# Side-chain swaps in a minibinder against a GAF domain-containing protein

The target was a GAF domain-containing protein from Bacillaceae.

Target sequence: MRKSDFLDELRLEIGLAYDYALNQQDFIMRILKTIHAVAKKQITLTIHSYKNKKLELSYALGIRGLTREQELLGQGFLFADTMKMVTYVQRGRDHVLYLPIYDKDKLLYIISIKLMDTDYVVSKQDIIFAQELIQFIQAKQSSFQK

Starting binder: DEKITLIVYLEASSIKSEEDIEDVKNNLLGLSEMAFGDGDDDLVKIVDKAIEKIRELYYNSDPDTWFVKVN

Predicted complex (target, then binder):
């Protein structure tokens, strides 16, 4: 499957995830499950919720590749709420994308997408997809609040 | 030797500005804090190096989609 077809399948399924979602939390869970199912790769997805100036792991799917440190990500640190941009880190065959989700100026949580031990090439298409996903999630937050 | 590649996405603009630099710097500070909390010394070093060179990296960055590649 070509990357453009793969990402288009994700966009379609994420749109369906919104259509079936009962609330914002259900929406996010459906998105993560969709990415995990469509990726067909060694992938770990996490949500770290930002509360009381700390990041706490609130959800993980595909636990393979998580470490004790990753479960404690951002605990007790002052600057976690300054991450506003899609950030990509590659270390050899390991890849992590960070997707910070905001309500206006308030950091709500960070979604991480981790690909372990793969030759998958993270390119502009993947980074743009990540930005589109953030924008979609943020744009739809109000539709569940009312 | 394993390299660390770091990319921060910045929506492309025809006009480069000091406000963009401050925004990316703040993003990198957040990443450095998280990496420090994780005990990831190598990532902290790469991010801190990117912060030190931030103007060079920004003005040499790809104008289309992203800001920083550090090896």
């Amino acid at each position: 499957m070509r990357k453009s077809d793969f990402l288009d399948e994700l966009r379609l399924e994420i749109g369906l995830a919104y259509d079936y979602a009962l609330n914002q939390q259900d929406f996010i869970m459906r998105i993560l499950k969709t990415i995990h199912a469509v990726a067909k790769k060694q992938i770990t997805l996490t949500i770290h919720s930002y509360k009381n100036k700390k990041l706490e792991l609130s959800y993980a799917l595909g636990i393979r590749g998580l470490t004790r440190e990753q479960e404690l990500l951002g605990q007790g640190f002052l600057f976690a709420d300054t991450m506003k941009m899609v950030t990509y880190v590659q270390r050899g065959r390991d890849h992590v994308l960070y997707l910070p989700i905001y309500d206006k100026d308030k950091l709500l949580y960070i979604i991480s997408i981790k690909l372990m031990d793969t030759d998958y090439v993270v390119s502009k298409q993947d980074i743009i997809f990540a930005q589109e996903l953030i924008q979609f999630i943020q744009a739809k937050q109000s539709s569940f609040q009312k | 030797d394993e390299k660390i590649t770091l990319i921060v996405y910045l929506e492309a603009s025809s006009i480069k500005s000091e406000e963009d630099i401050e925004d990316v710097k703040n993003n990198l500070l957040g990443l450095s804090e998280m990496a420090f909390g994780d005990g990831d010394d190598d990532l902290v070093k790469i991010v801190d190096k990117a912060i030190e060179k931030i103007r060079e990296l920004y003005y040499n960055s790809d104008p289309d989609t992203w800001f920083v590649k550090v090896n």

All structures and binding effects described here were computed, and none was measured.

## Round 1: I7T+N27T

With I7T+N27T, predicted affinity improved over the starting design. In the binder's first strand, T7 kept the backbone hydrogen bond and packing that I7 had made with target Y88, but lost target I127. In the first helix, N27 had touched target M83 and M85 and hydrogen-bonded to T87 and the backbone of K84 and M85. T27 instead bonded to the backbone of target L78 and rested against F79 and M85.

The binder shifted, losing hydrogen bonds to target T82 while its K3 paired with target G92 and its L10 and I15 reached target M85 and M83, respectively. This reseating may explain the gain, though neither swap was tested alone. The design became the template.

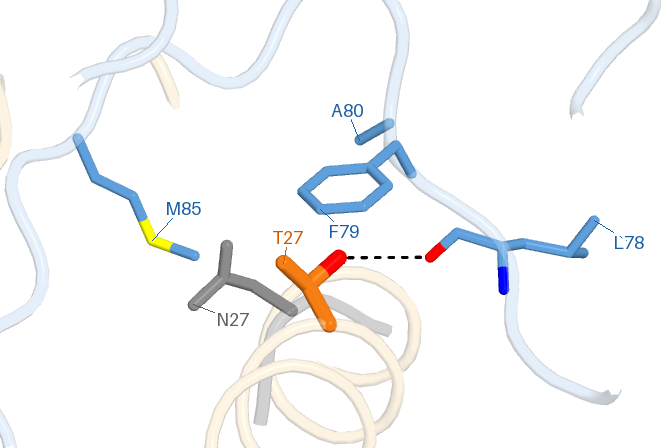
N27T with target L78, F79, A80 and M85, the old binder overlaid on the new pose; in the close-ups, old side chains are gray, new ones orange and target residues blue. Each close-up shows one of several predicted models, with close polar atoms joined by dashes; the text follows the consensus of the predictions, so the two can differ.

## Round 2: Y9L

Our model suggested that Y9L hindered recognition of the target. Like the tyrosine, leucine in the first strand made a backbone hydrogen bond with target V86 and lay against I127 and Q131. However, the binder moved, breaking its E2 salt bridge to target R91 and its K3 pairing with target G92. The broad aromatic ring may have seated the strand better than a smaller, branched side chain. The template stayed.

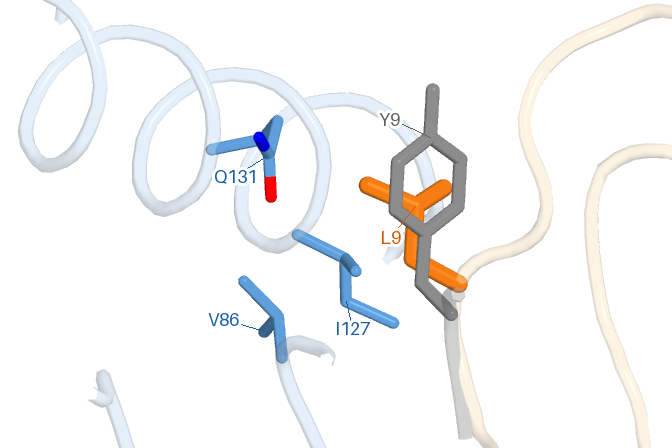
Y9L with target V86, I127 and Q131.

## Round 3: F36P

The F36P variant underperformed the template in predicted binding. Near the end of the first helix, F36 had lain across target V89, Q90 and R91, whereas proline touched E69 instead. Proline offers no large aromatic surface and cannot donate a helical backbone hydrogen bond, so both packing and helix shape plausibly suffered. The swap was dropped.

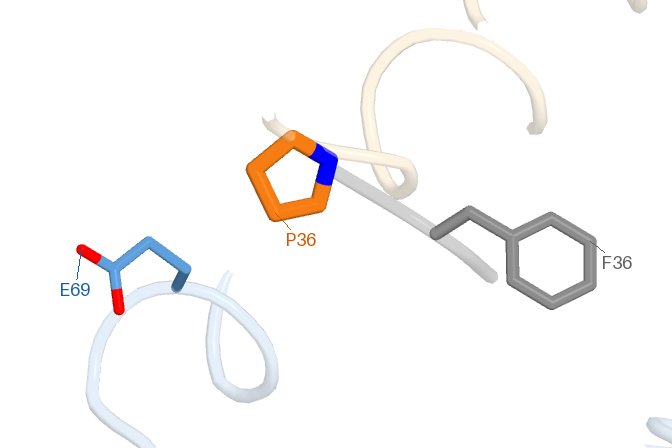
F36P with target E69, the old binder overlaid on the new pose.

## Round 4: D20M+L31A

Computed affinity diminished with D20M+L31A. Both sites lay in the first helix. D20 had only grazed target M83, and methionine settled against T82 and M83. L31 had nestled among target F79, T87 and Y98, but alanine retained only the packing and hydrogen bond with Y98. Shrinking a leucine in this aromatic patch probably cost more than the methionine added, although the pairing left that unproven. Neither swap was kept.

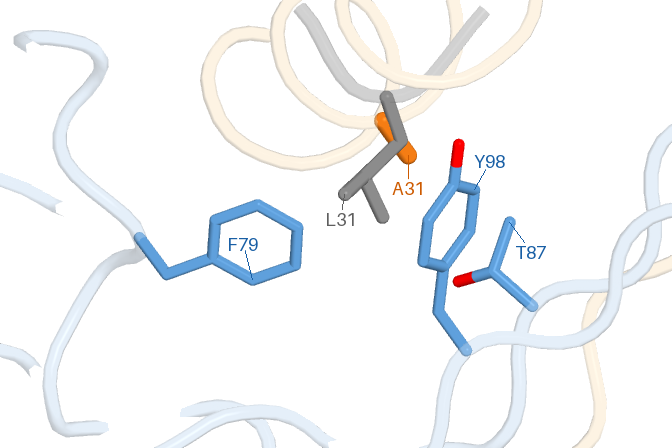
L31A with target F79, T87 and Y98.

## Round 5: E11Y+M34R

Our model suggested that E11Y+M34R severely hindered recognition. In the first strand, E11 had scarcely reached target K84, while tyrosine lay against Q131 and Q135 and hydrogen-bonded to the latter. In the first helix, M34 had fitted against target H48, F77 and Y98. Arginine kept only F77, and the binder shifted. A long, positively charged side chain may have fitted poorly among these rings, though the tyrosine could also have disturbed the pose. The template was unchanged.

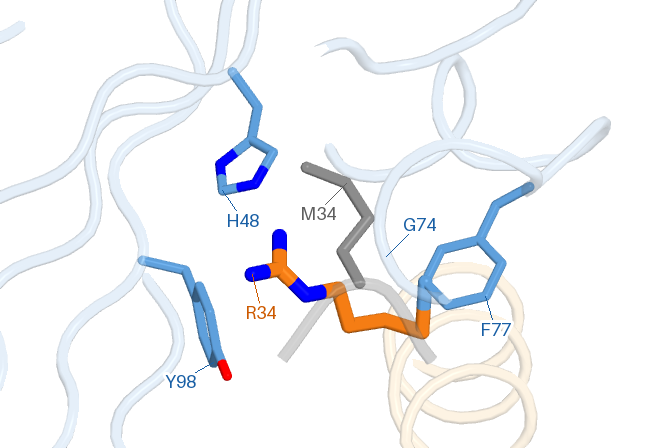
M34R with target H48, G74, F77 and Y98, the old binder overlaid on the new pose.

## Round 6: I15V+D38A

The loop swaps I15V+D38A fell short of the template in predicted affinity. I15 had reached target M83, but the shorter valine made no lasting contact. D38 had no stable partner, and alanine picked up target E69. The binder also moved, losing its E2 salt bridge with target R91 and its V24 contact with target M83. That wider rearrangement may have mattered more than either local change. Both swaps were discarded.

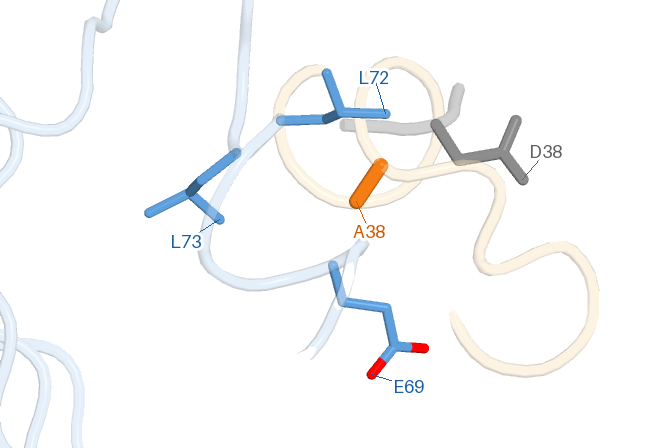
D38A with target E69, L72 and L73.

## Round 7: I4Y+Y9I

Predicted affinity dropped sharply with I4Y+Y9I, both in the first strand. I4 had leaned on target R91, and tyrosine added a hydrogen bond to it and packing against V89. I9 retained the tyrosine's partners, target V86, I127 and Q131. Yet the pose shifted, and binder I15 and V24 left target M83. Together with round 2, this hinted that position 9 needed more than an aliphatic side chain, though I4Y may have shared the blame. The template remained.

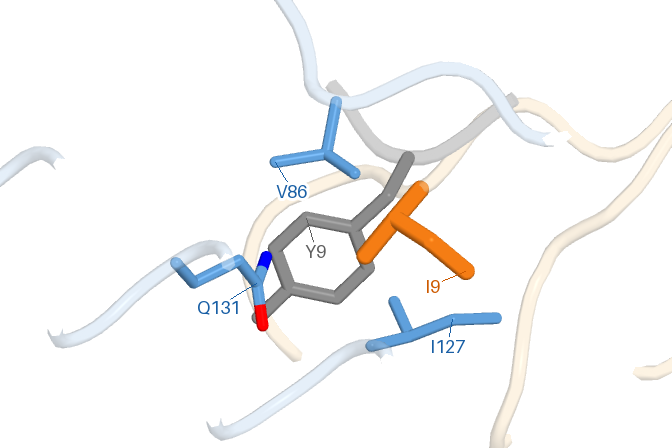
Y9I with target V86, I127 and Q131.

## Round 8: L28K

In our model, L28K greatly impaired recognition. L28, in the first helix, had sat against target M85 and T87. With lysine, the complex could not be placed reliably, so no new contacts could be read. Burying a charge is costly because it strips away water, which probably made lysine a poor fit for this largely nonpolar spot. The swap was rejected.

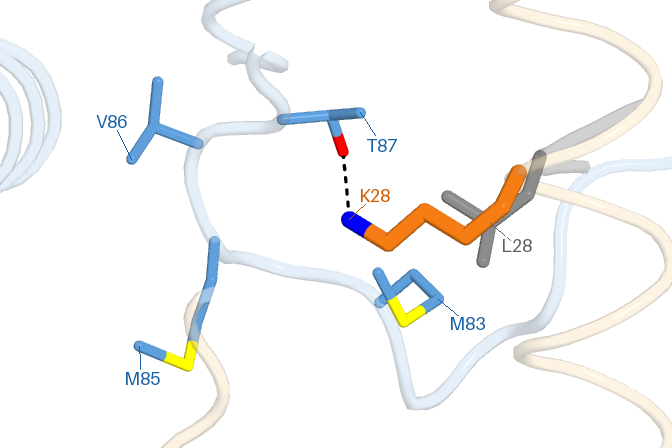
L28K with target M83, M85, V86 and T87.

## Round 9: A35L+F67Q

The A35L+F67Q design trailed far behind the template in computed binding. A35, in the first helix, had tucked against target V96 and Y98, with its backbone hydrogen-bonded to Y98. Leucine kept only V96, suggesting too little room for it. In the second strand, F67 had covered target K124 and I127, whereas glutamine merely brushed K124. Crowding at one site and lost aromatic packing at the other could each have contributed. Neither swap was carried forward.

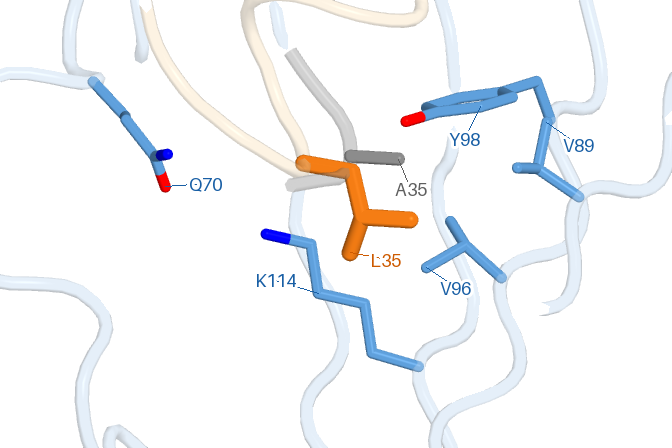
A35L with target Q70, V89, V96, Y98 and K114.

## Round 10: S32V

With S32V, predicted affinity rose above that of the template. Serine and valine at this first-helix position both made only glancing contact with target V89, so the contacts did not explain the gain. A nonpolar side chain may simply have suited the neighborhood better. The new template carried I7T+N27T+S32V.

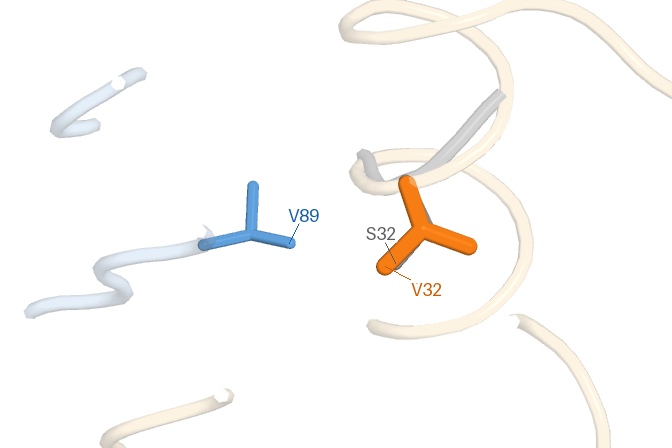
S32V with target V89.

## Round 11: D20Y+G37E

Our model suggested that D20Y+G37E strongly hindered recognition. In the first helix, tyrosine traded D20's faint contact with target M83 for packing on M85. In the following loop, G37 had no regular partner, and glutamate just reached target L78. The binder shifted: its V8 and L10 left target M85, and its Y9 lost the backbone bond to target V86. Tyrosine may have competed with the strand for M85, or the loop may have needed glycine's flexibility. The template stood.

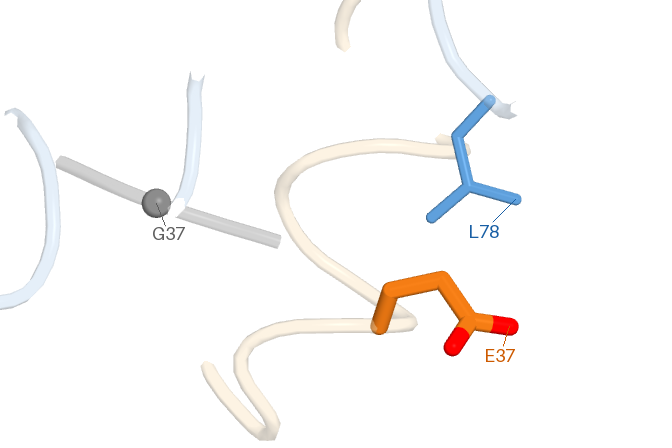
G37E with target L78, the old binder overlaid on the new pose.

## Round 12: I4N+L10W

The first-strand swaps I4N+L10W underperformed the template in modelled affinity. Asparagine preserved I4's contact with target R91 and added a hydrogen bond to the backbone of G92. L10 had rested on target M85, but tryptophan only skimmed T82 and M85. Binder L28 also lost target M85, and binder F67 lost target K124 and I127. The bulky ring may have disrupted packing that the added hydrogen bonding could not replace. Both swaps were set aside.

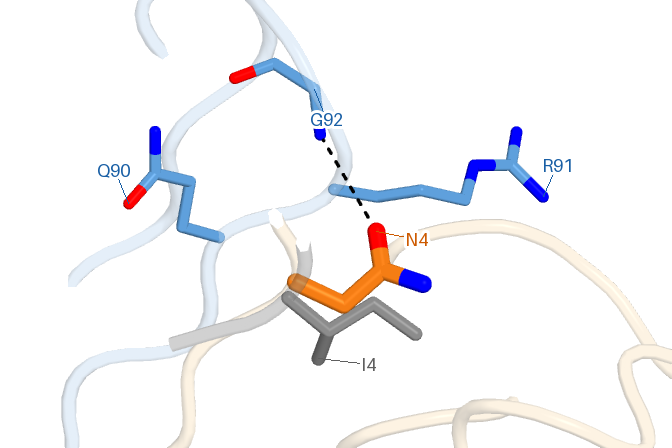
I4N with target Q90, R91 and G92.

## Round 13: N26W+T27I

Predicted affinity was roughly retained with N26W+T27I, both in the first helix. N26 had touched target L78, while tryptophan found no consistent partner. T27, by now hydrogen-bonded to the backbone of target A80, had also contacted F79 and M85. Isoleucine gave up that bond, kept the packing and added target M83. Extra nonpolar contact may have offset the losses. With no clear gain, the template stayed.

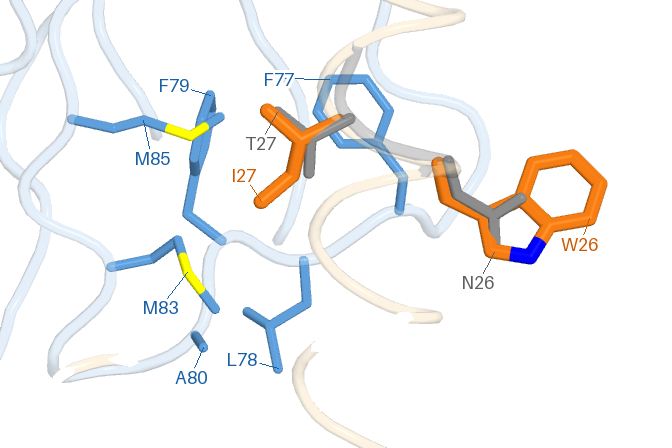
N26W+T27I with target F77, L78, F79, A80, M83 and M85.

## Round 14: D23N

Our model suggested that D23N had little effect on recognition. D23, in the first helix, had touched target A80. Asparagine made no persistent contact, and the bond from binder T27 to target A80 also disappeared. Neither these contacts nor the aspartate's charge appeared essential. The template kept D23.

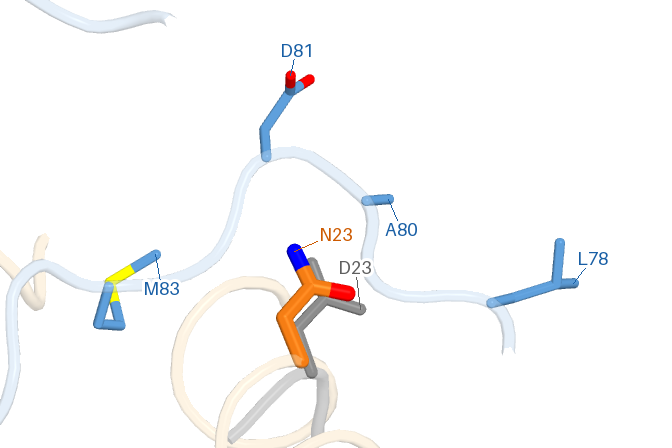
D23N with target L78, A80, D81 and M83.

## Round 15: L6E

The L6E variant ranked far below the template in predicted binding. L6, in the first strand, had only brushed target T87, Y88 and V89. Glutamate pressed against V89, but binder V24 and T27 lost target M85. Leucine may have supported the binder's own packing, and a charge beside the nonpolar V89 was probably unfavorable too. Light contact with the target thus did not make a position safe to change. The swap was abandoned.

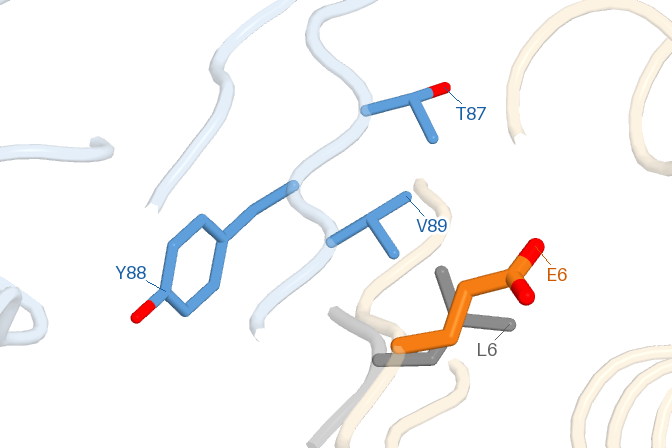
L6E with target T87, Y88 and V89.

## Round 16: G30F

Computed affinity held about level with G30F. Glycine in the first helix had hardly touched target F77, while phenylalanine reached L55 and G74. Meanwhile, binder T27 lost its bond to target A80, and binder L31 lost target F77. There was evidently room for a ring, but its gains may have been cancelled by these losses. The template kept G30.

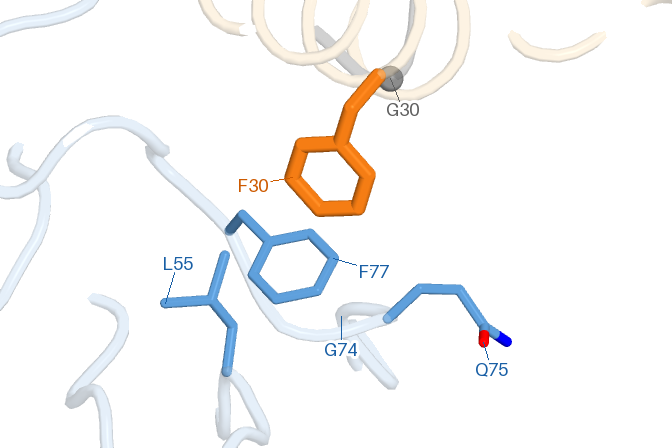
G30F with target L55, G74, Q75 and F77.

## Round 17: M34Q

In our model, M34Q left recognition essentially unchanged. Methionine in the first helix had fitted against target H48, F77 and Y98. Glutamine kept F77 and hydrogen-bonded to Y98 and the backbone of L72. A neutral polar side chain of similar size could apparently replace some packing with hydrogen bonds. If arginine contributed to the loss in round 5, its charge or length was therefore a likelier cause than polarity alone. The template kept M34.

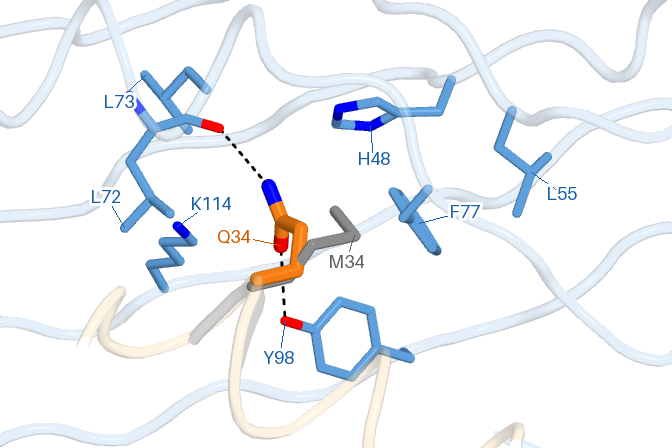
M34Q with target H48, L55, L72, L73, F77, Y98 and K114.

## The final design

The best design was the round 10 template, carrying I7T+N27T+S32V. It had a confidently modelled interface and was predicted to bind far better than the starting design.

Final binder: DEKITLTVYLEASSIKSEEDIEDVKNTLLGLVEMAFGDGDDDLVKIVDKAIEKIRELYYNSDPDTWFVKVN

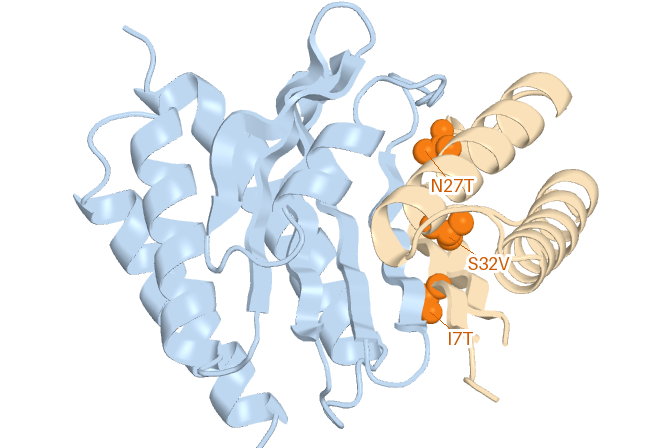
The final complex, with the target pale blue, the binder pale orange and the side chains that differ from the start shown as orange spheres.

## What the predictions favored

The predictions favored a binder strand paired along the target's edge, with the backbones of binder K3, T5, T7 and Y9 bonded to target G92, Q90, Y88 and V86, respectively. Aromatic residues at binder positions 9 and 67 covered the region around target I127, and acidic binder E2 and D40 formed salt bridges with target R91.

Along the first helix, the predictions favored mostly nonpolar side chains: leucine at 28 against target M85 and T87, leucine at 31 among target F77, F79 and Y98, valine at 32, and phenylalanine at 36 across target V89 to R91. A small alanine at 35 and a threonine at 27 also fitted, though the evidence for these and for L31 and F67 came from paired swaps. Position 34 accepted methionine or glutamine, and positions 23, 26 and 30 tolerated the changes tried without a clear gain.

The clearest things to avoid were charges in place of binder L6 or L28, proline at 36 and leucine at 9. Paired swaps also cast doubt on arginine at 34 and extra bulk at 10, 20 or 35. Overall, the predictions favored preserving the strand pairing and the packing around target M85 and Y98 over adding new contacts at their expense.